User: The target is an HI0074 family nucleotidyltransferase substrate-binding subunit from Pseudomonadota: MDAFSDRTKLELRKFADAFVALQQADEDDRGDRKSRDSLLLNYVFSFEMAWQSMRLVLADRGDTETPRLAFATLATAFKVGMIRDPALWKDMREARNDVVHAYDERKAIALAAFVRAKAIPELKRLLVALQAEGTGGG

The starting design is a 66-residue minibinder: SSEFLSDQSDGEKKAWLSALAMLYVRLLRAGGADEATRRRIRSYLSPEQAAYFDASVAYHEKNLPD

The predicted pose of the binder on its target:
């Protein structure tokens, strides 16, 4: 029996596709402004798809108080073991919010460094964990 | 249905989408984006958000310095 509804499976595929694009942007990074802007754009979508996937998986598990607020979403995900480092996720959300200021090159460099060093590994961990849960028999 | 930036207020969503449109225009001018990039961005947006994004792209194409 599938662990996830059809809507959650669709959103998880969007997360996977967004993450592949983010990994490609990371691999293609040439240390120039174009490469950084591309990395940051792909990070925005990977983060958003991860966020939506967390919310939908929590709802599929029967969390009827599915959080609308960012704090409540992260607290619930931590409580149920979906994430282990809610402080990192708060930083990841702030980084997504800060992309709008990335026209400043110093800010763009700092954001890209954070995305590569911290965010990409955690996004991959979550994606792999959710994909493993979603294949729990039929 | 899920809405992009569901963790933000309506005003914050609009400001963010305008900033995303600005980033897209910068990438387009630098040769780092194309129409396929635009279609991918729009695929994450609701119809209302996609319309706002498109209007914001047009605004930034006219007003963003080269």
């Amino acid at each position: 029996m599938d662990a996830f509804s059809d809507r959650t499976k669709l959103e998880l595929r969007k997360f996977a596709d967004a993450f592949v694009a983010l990994q490609q942007a990371d691999e293609d990074d040439r240390g120039d402004r174009k490469s950084r802007d591309s990395l940051l754009l792909n990070y925005v979508f990977s983060f958003e798809m991860a966020w939506q996937s967390m919310r939908l998986v929590l709802a599929d598990r029967g969390d009827t108080e599915t959080p609308r607020l960012a704090f409540a979403t992260l607290a619930t995900a931590f409580k149920v073991g979906m994430i282990r480092d809610p402080a990192l996720w708060k930083d990841m959300r702030e980084a997504r919010n800060d992309v709008v200021h990335a026209y400043d090159e110093r800010k763009a460099i700092a954001l890209a460094a954070f995305v590569r060093a911290k965010a990409i590994p955690e996004l991959k961990r979550l994606l792999v964990a959710l994909q493993a849960e979603g294949t729990g028999g039929g | 249905s899920s809405e992009f930036l569901s963790d933000q207020s309506d005003g914050e969503k609009k400001a963010w989408l305008s900033a995303l449109a600005m980033l897209y225009v910068r990438l387009l001018r630098a040769g780092g984006a194309d129409e396929a990039t635009r279609r991918r961005i729009r695929s994450y947006l609701s119809p209302e958000q996609a319309a706002y994004f498109d209007a914001s792209v047009a605004y930034h194409e006219k007003n963003l310095p080269d």

How does it sit on the target?

Expert: All structures and binding effects here come from computed models, not measurements. In the binder's opening loop, F4 lies against target V44, F45 and E48, and D7 forms salt bridges with target R93 and R96. Along the first helix, binder W16 and A19 meet target V100, while binder L23 and L27 cover target D37 and L41. From the second helix, binder I41 and Y44 reach target F45.

User: What does the binder mutation A19T do?

Expert: A19, in the first helix, rests on target V100. With threonine, predicted binding is stronger, and A19T enters the parent sequence. T19 keeps the same partner, while binder L5, L20 and Y44 gain packing and binder Q8 loses a hydrogen bond. The slightly larger side chain may seat the helix better.

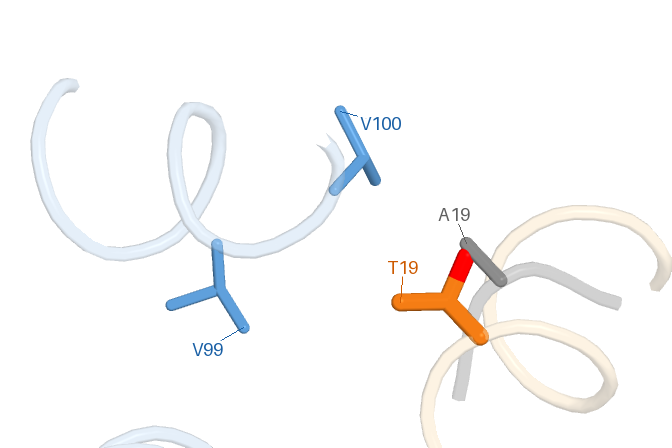
A19T beside target V99 and V100, with the old side chain gray, the new one orange and target residues blue. Only one of the repeated predictions is pictured each time, with dashes for its possible hydrogen bonds; only those that persist from model to model count as bonds in the text.

User: And L27H, farther along that helix?

Expert: In the parent sequence, L27 touches target K34, D37 and S38. The mutation is predicted to be very harmful and is dropped. Histidine retains only target S38, and binder E3 loses a salt bridge to target R55. A flat, polar ring probably follows this surface less well than leucine's branched tip.

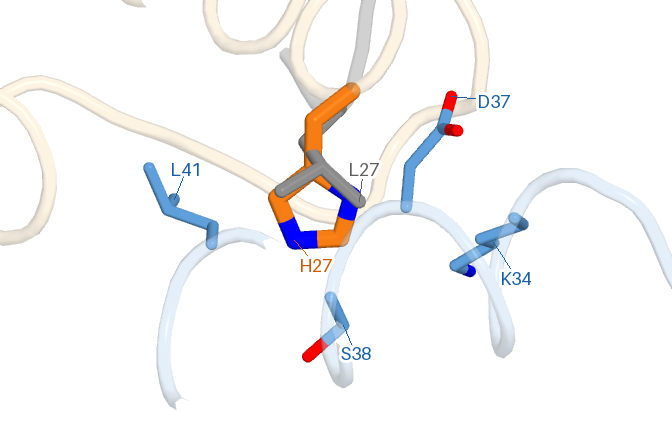
L27H with target K34, D37, S38 and L41.

User: What happens when Y44F removes a hydroxyl?

Expert: Y44, in the second helix, lies against target A18, F45 and M49. Predicted binding is weaker, so tyrosine stays. Phenylalanine still meets target F45 and M49 but misses A18, and binder L5 and L20 lose some packing. The hydroxyl seems to extend the ring's reach across the site.

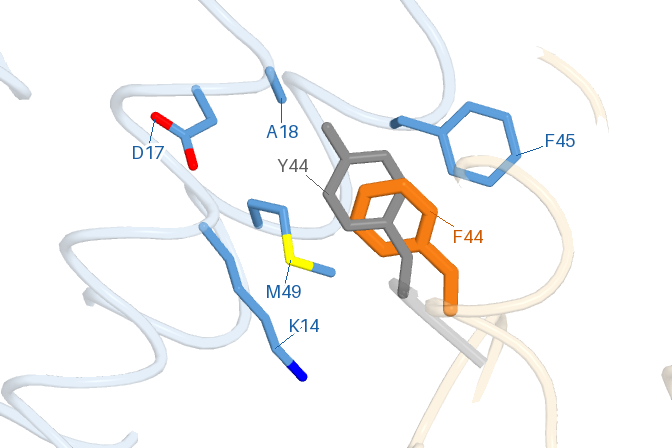
Y44F with target K14, D17, A18, F45 and M49.

User: How does the pair Q8L/I41N fare?

Expert: Loop residue Q8 only grazes target R93, R96 and N97, while I41 in the second helix contacts target L41 and F45. The pair is computed to be favorable, making the parent sequence Q8L/A19T/I41N. L8 just brushes target N97, N41 keeps only target F45, and binder R40 loses its hydrogen bond to target N42. These contacts don't explain the gain, and neither mutation can be credited alone.

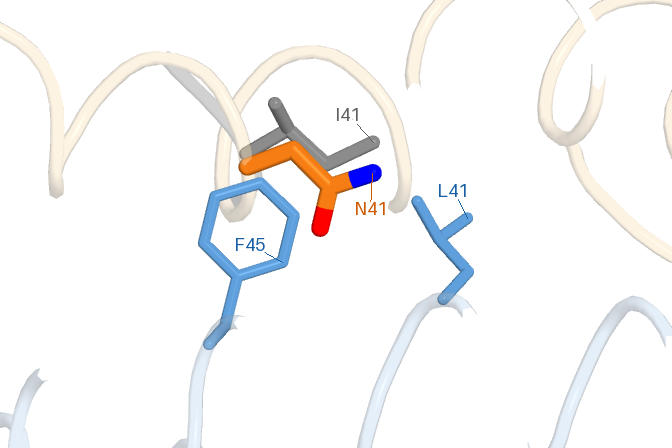
I41N beside target L41 and F45.

User: What about introducing a charge with A30E?

Expert: A30 sits at the end of the first helix, against target K34. This round is computed to be unfavorable, and the parent sequence stands. Glutamate forms a salt bridge with target R33 and a backbone hydrogen bond to K34, but binder E3 loses its backbone bond to target Q52. The new ion pair may not repay the cost of taking water away from the charges.

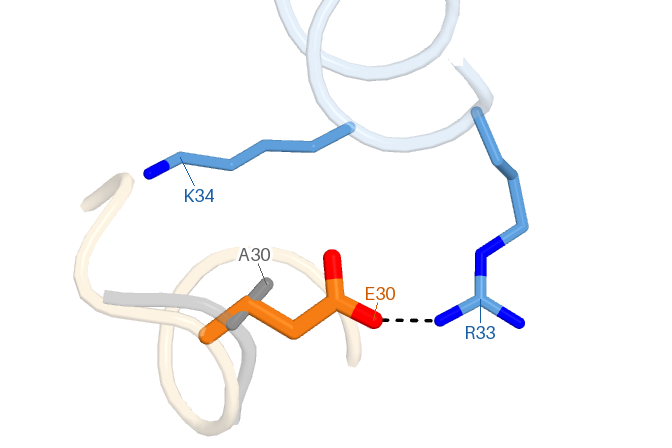
A30E beside target R33 and K34.

User: And an acid at position 27, L27D?

Expert: L27 now covers target K34, D37, S38 and L41. Aspartate weakens predicted binding and is not kept. It makes only a glancing contact with target K34, and binder W16 and T19 lose packing, although binder E3 gains a salt bridge to target R68. Aspartate is probably too short and polar here, and target D37 may repel it.

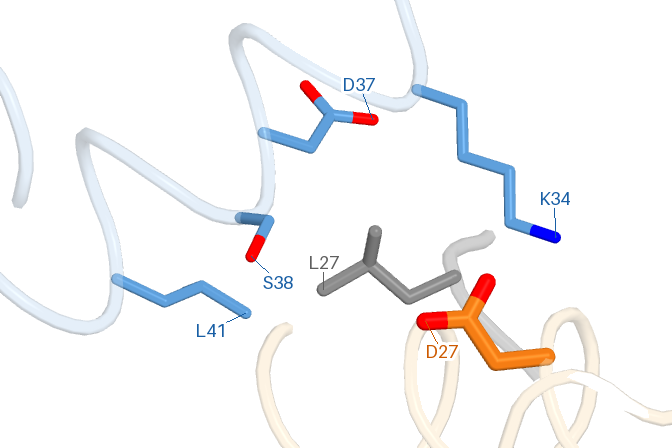
L27D with target K34, D37, S38 and L41.

User: What does E3D/A30E give?

Expert: The backbone of loop residue E3 hydrogen-bonds to target Q52, and A30 touches target K34. The combination is predicted to be harmful and is set aside. D3 merely skims target E48, W51, Q52 and R68, while E30 again pairs with target R33. The shorter acid may lack reach, but A30E alone could account for the decline.

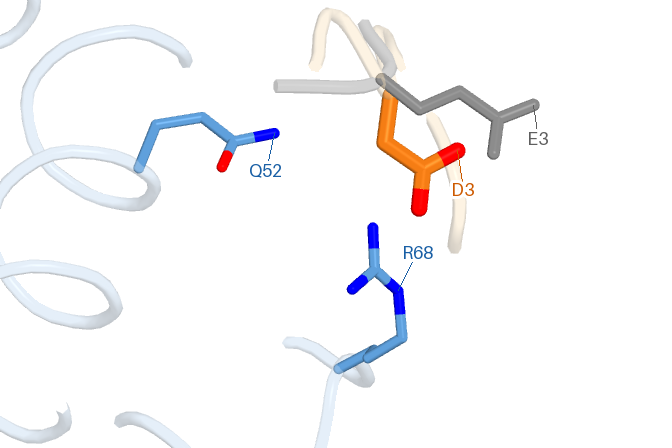
E3D near target Q52 and R68.

User: And S1G/A30E?

Expert: S1, at the binder's tip, hardly reaches target R55, and A30 leans on target K34. Predicted binding is again weaker than for the parent sequence, which is retained. Glycine finds no lasting partner, and E30 bridges to target R33. Trimming such a peripheral residue apparently does not offset A30E.

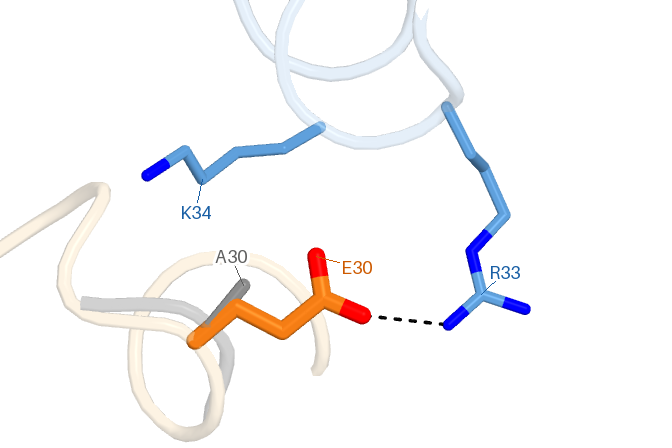
A30E, from the S1G/A30E pair, with target R33 and K34.

User: How about L5K/T19V?

Expert: Loop residue L5 lies against target E48 and R96, with a backbone hydrogen bond to E48. T19 now contacts target V99 and V100. The pair is computed to be unfavorable, and neither is kept. K5 gains a salt bridge to target E48 but brings positive charge near target R96, which loses its bridge to binder D7. V19 keeps only target V100. Either the charge conflict or the reduced packing could be responsible.

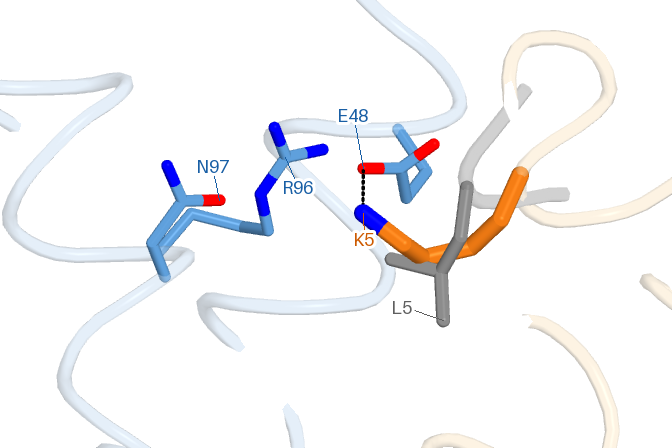
L5K with target E48, R96 and N97.

User: What comes of L5F/L27R?

Expert: L5 meets target E48 and R96, and L27 spans target K34, D37, S38 and L41. Predicted binding is much weaker, so both leucines remain. F5 trades target R96 for V44, and R27 holds only target S38, forming no salt bridge with D37. The shrunken contact resembles that of L27H, suggesting a similar misfit, though this round cannot separate the mutations.

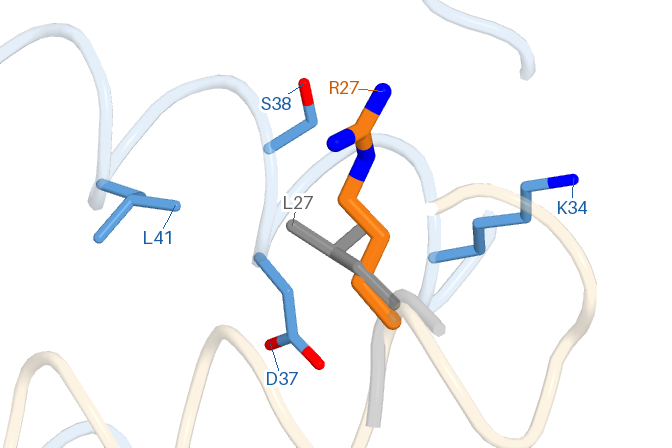
L27R with target K34, D37, S38 and L41.

User: What if position 27 stays hydrophobic, with L27F?

Expert: The leucine being replaced has those same partners, target K34, D37, S38 and L41. The swap is computed to be strongly unfavorable and is discarded. Like histidine and arginine, phenylalanine touches only target S38. This patch appears to need leucine's size and shape as well as its nonpolar character.

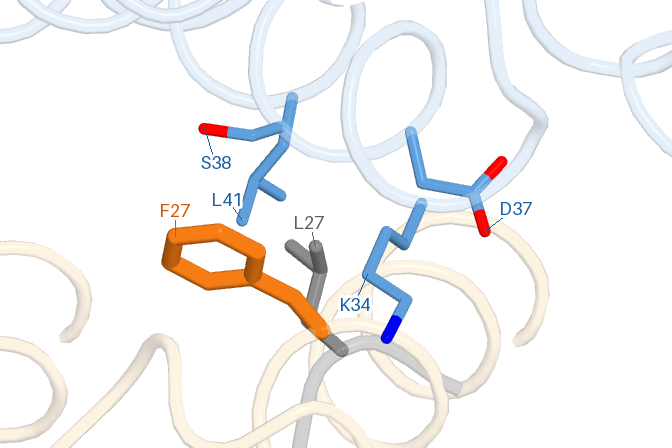
L27F with target K34, D37, S38 and L41.

User: And N41V in the second helix?

Expert: N41 rests against target F45. Valine is predicted to be harmful, so asparagine stays. V41 still touches target F45, and binder S6 and R40 gain hydrogen bonds, but binder L5, W16 and L20 each lose packing. Valine and the original isoleucine both branch next to the backbone, which might seat the binder less well, though the local contact offers no explanation.

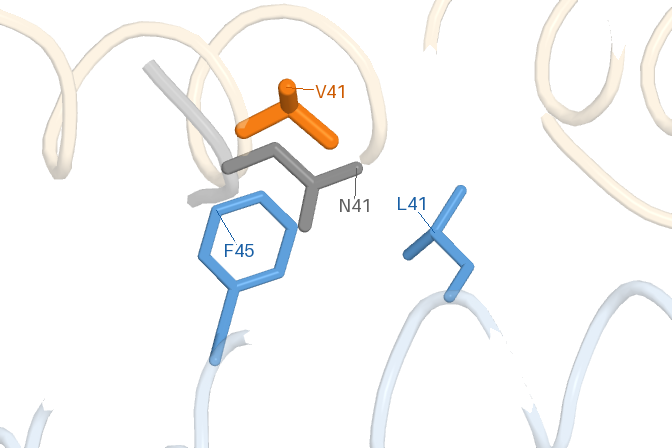
N41V beside target L41 and F45.

User: What is the effect of R26K/G31E?

Expert: R26, in the first helix, lies against target D37 and forms a salt bridge with it, close to the like-charged target R33. G31, in the following loop, grazes target K34. Predicted binding falls sharply, and the pair is dropped. K26 keeps the bridge without the packing, and E31 has no stable target contact. Arginine's broad end or glycine's backbone freedom may be what is missed.

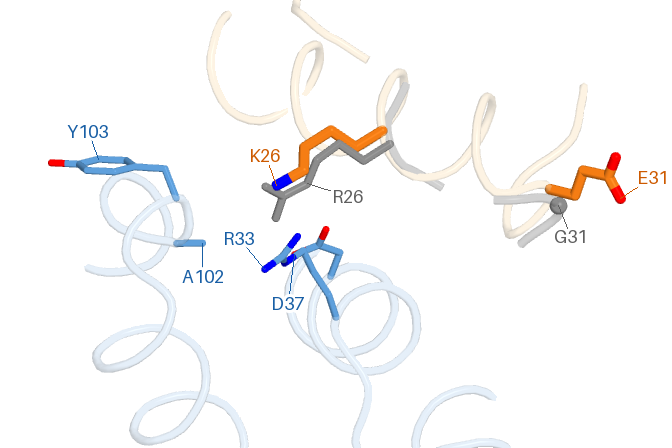
R26K/G31E with target R33, D37, A102 and Y103.

User: And W16K/L23H, both in the first helix?

Expert: W16 covers target R96, N97 and V100, and L23 sits on target D37, L40 and L41. Together the mutations are predicted to be very harmful, leaving the parent sequence unchanged. K16 hydrogen-bonds to the backbone of target N97 but loses R96 and V100. H23 hydrogen-bonds to target D37 but loses L40. The polar bonds probably cannot replace the lost nonpolar packing.

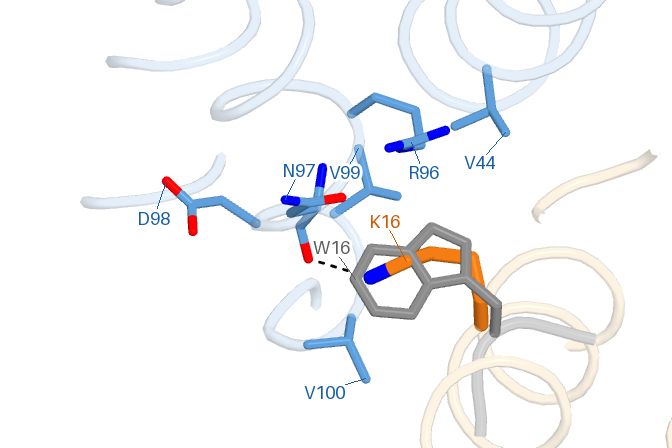
W16K with target V44 and the stretch from R96 to V100.

User: What does L5F do by itself?

Expert: L5 is in contact with target E48 and R96. Predicted binding is weaker, and leucine is retained. F5 keeps both partners and the backbone hydrogen bond, and even adds target V44, so the contacts don't account for the loss. The drop is smaller than with L5F/L27R, implying that L27R carries its own penalty.

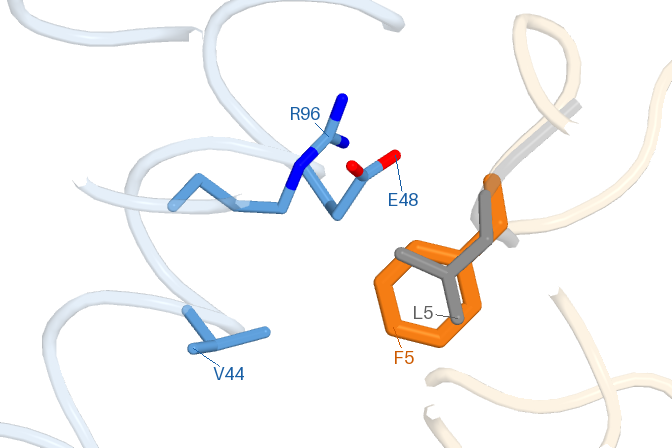
L5F with target V44, E48 and R96.

User: How does A15F/S43E turn out?

Expert: Both sit at the rim, with A15 in the first helix just reaching target V100 and S43 in the second just reaching target K14. The pair is computed to be highly unfavorable and is not adopted. F15 settles against target V100, E43 forms no salt bridge with target K14, and binder T19 loses target V99. The ring may crowd T19, but the size of the loss is unexplained.

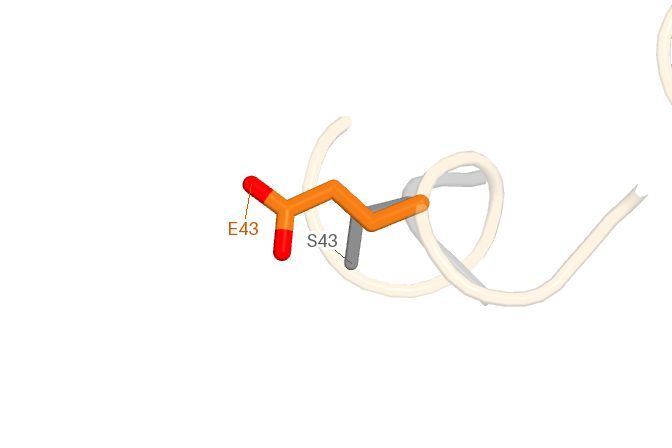
S43E, with no target residue near enough to be drawn.

User: What about R26N/G31Y?

Expert: R26 has its salt bridge to target D37, and G31 scarcely meets target K34. Predicted binding comes out weaker, so both stay. N26 touches target K34 and hydrogen-bonds to D37. Y31 lies on target D28, S35 and S38 and bonds to the D28 backbone. These additions may not make up for losing the salt bridge or the flexible glycine.

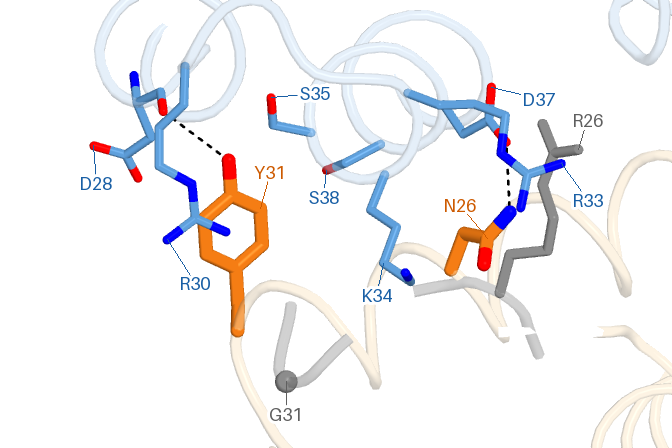
R26N/G31Y with target residues including D28, K34, S35, D37 and S38.

User: And W16L/A30E?

Expert: W16 lies over target R96, N97 and V100, and A30 meets target K34. Predicted binding is much stronger, and both mutations join the parent sequence. L16 contacts target R96, V99 and V100, while E30 makes its salt bridge to target R33 and backbone bond to K34. Binder E3 exchanges its backbone bond for packing against target W51, Q52 and R55. Since A30E alone is unfavorable in the same parent sequence, W16L appears to make the difference, perhaps because leucine nests better against the two valines. Whether it needs E30 is untested.

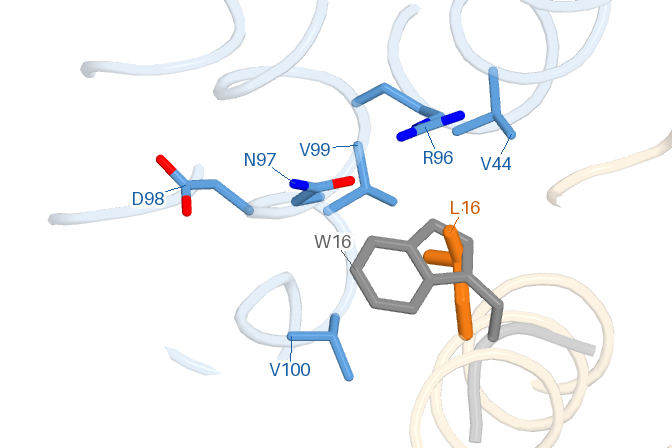
W16L with target V44 and the stretch from R96 to V100.

User: Which design is best overall?

Expert: Q8L/W16L/A19T/A30E/I41N, with a confidently modelled interface and much stronger predicted binding than the start: SSEFLSDLSDGEKKALLSTLAMLYVRLLREGGADEATRRRNRSYLSPEQAAYFDASVAYHEKNLPD

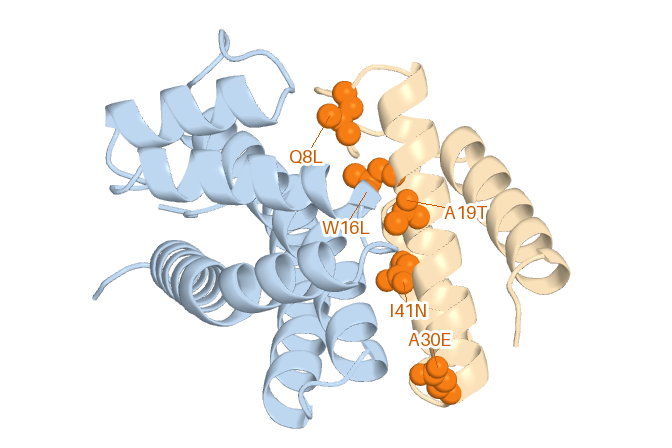
The final complex, with the target pale blue, the binder pale orange and side chains that differ from the start as orange spheres.

User: What does this target want from a binder?

Expert: The predictions favor a row of leucines on the first helix: L16 against target V99 and V100, L20 against target L41, V44 and F45, and L23 and L27 around target D37. Beside them, they favor a small threonine at binder position 19 and keeping R26, paired with target D37, together with G31, although those two only change jointly.

In the binder's opening loop, F4 and L5 pack around target E48, while the acids E3 and D7 pair with target arginines. In the second helix, the preferred residues are asparagine at 41 and tyrosine at 44, both against target F45, with the tyrosine also hydrogen-bonding to the target's backbone.

The predictions argue against rings or charges at binder position 27, phenylalanine at 5 or 44 and valine at 41. They also disfavor K16 with H23, and F15 with E43. Above all, they favor preserving close-fitting nonpolar contacts, since an added salt bridge or hydrogen bond often comes with weaker predicted binding.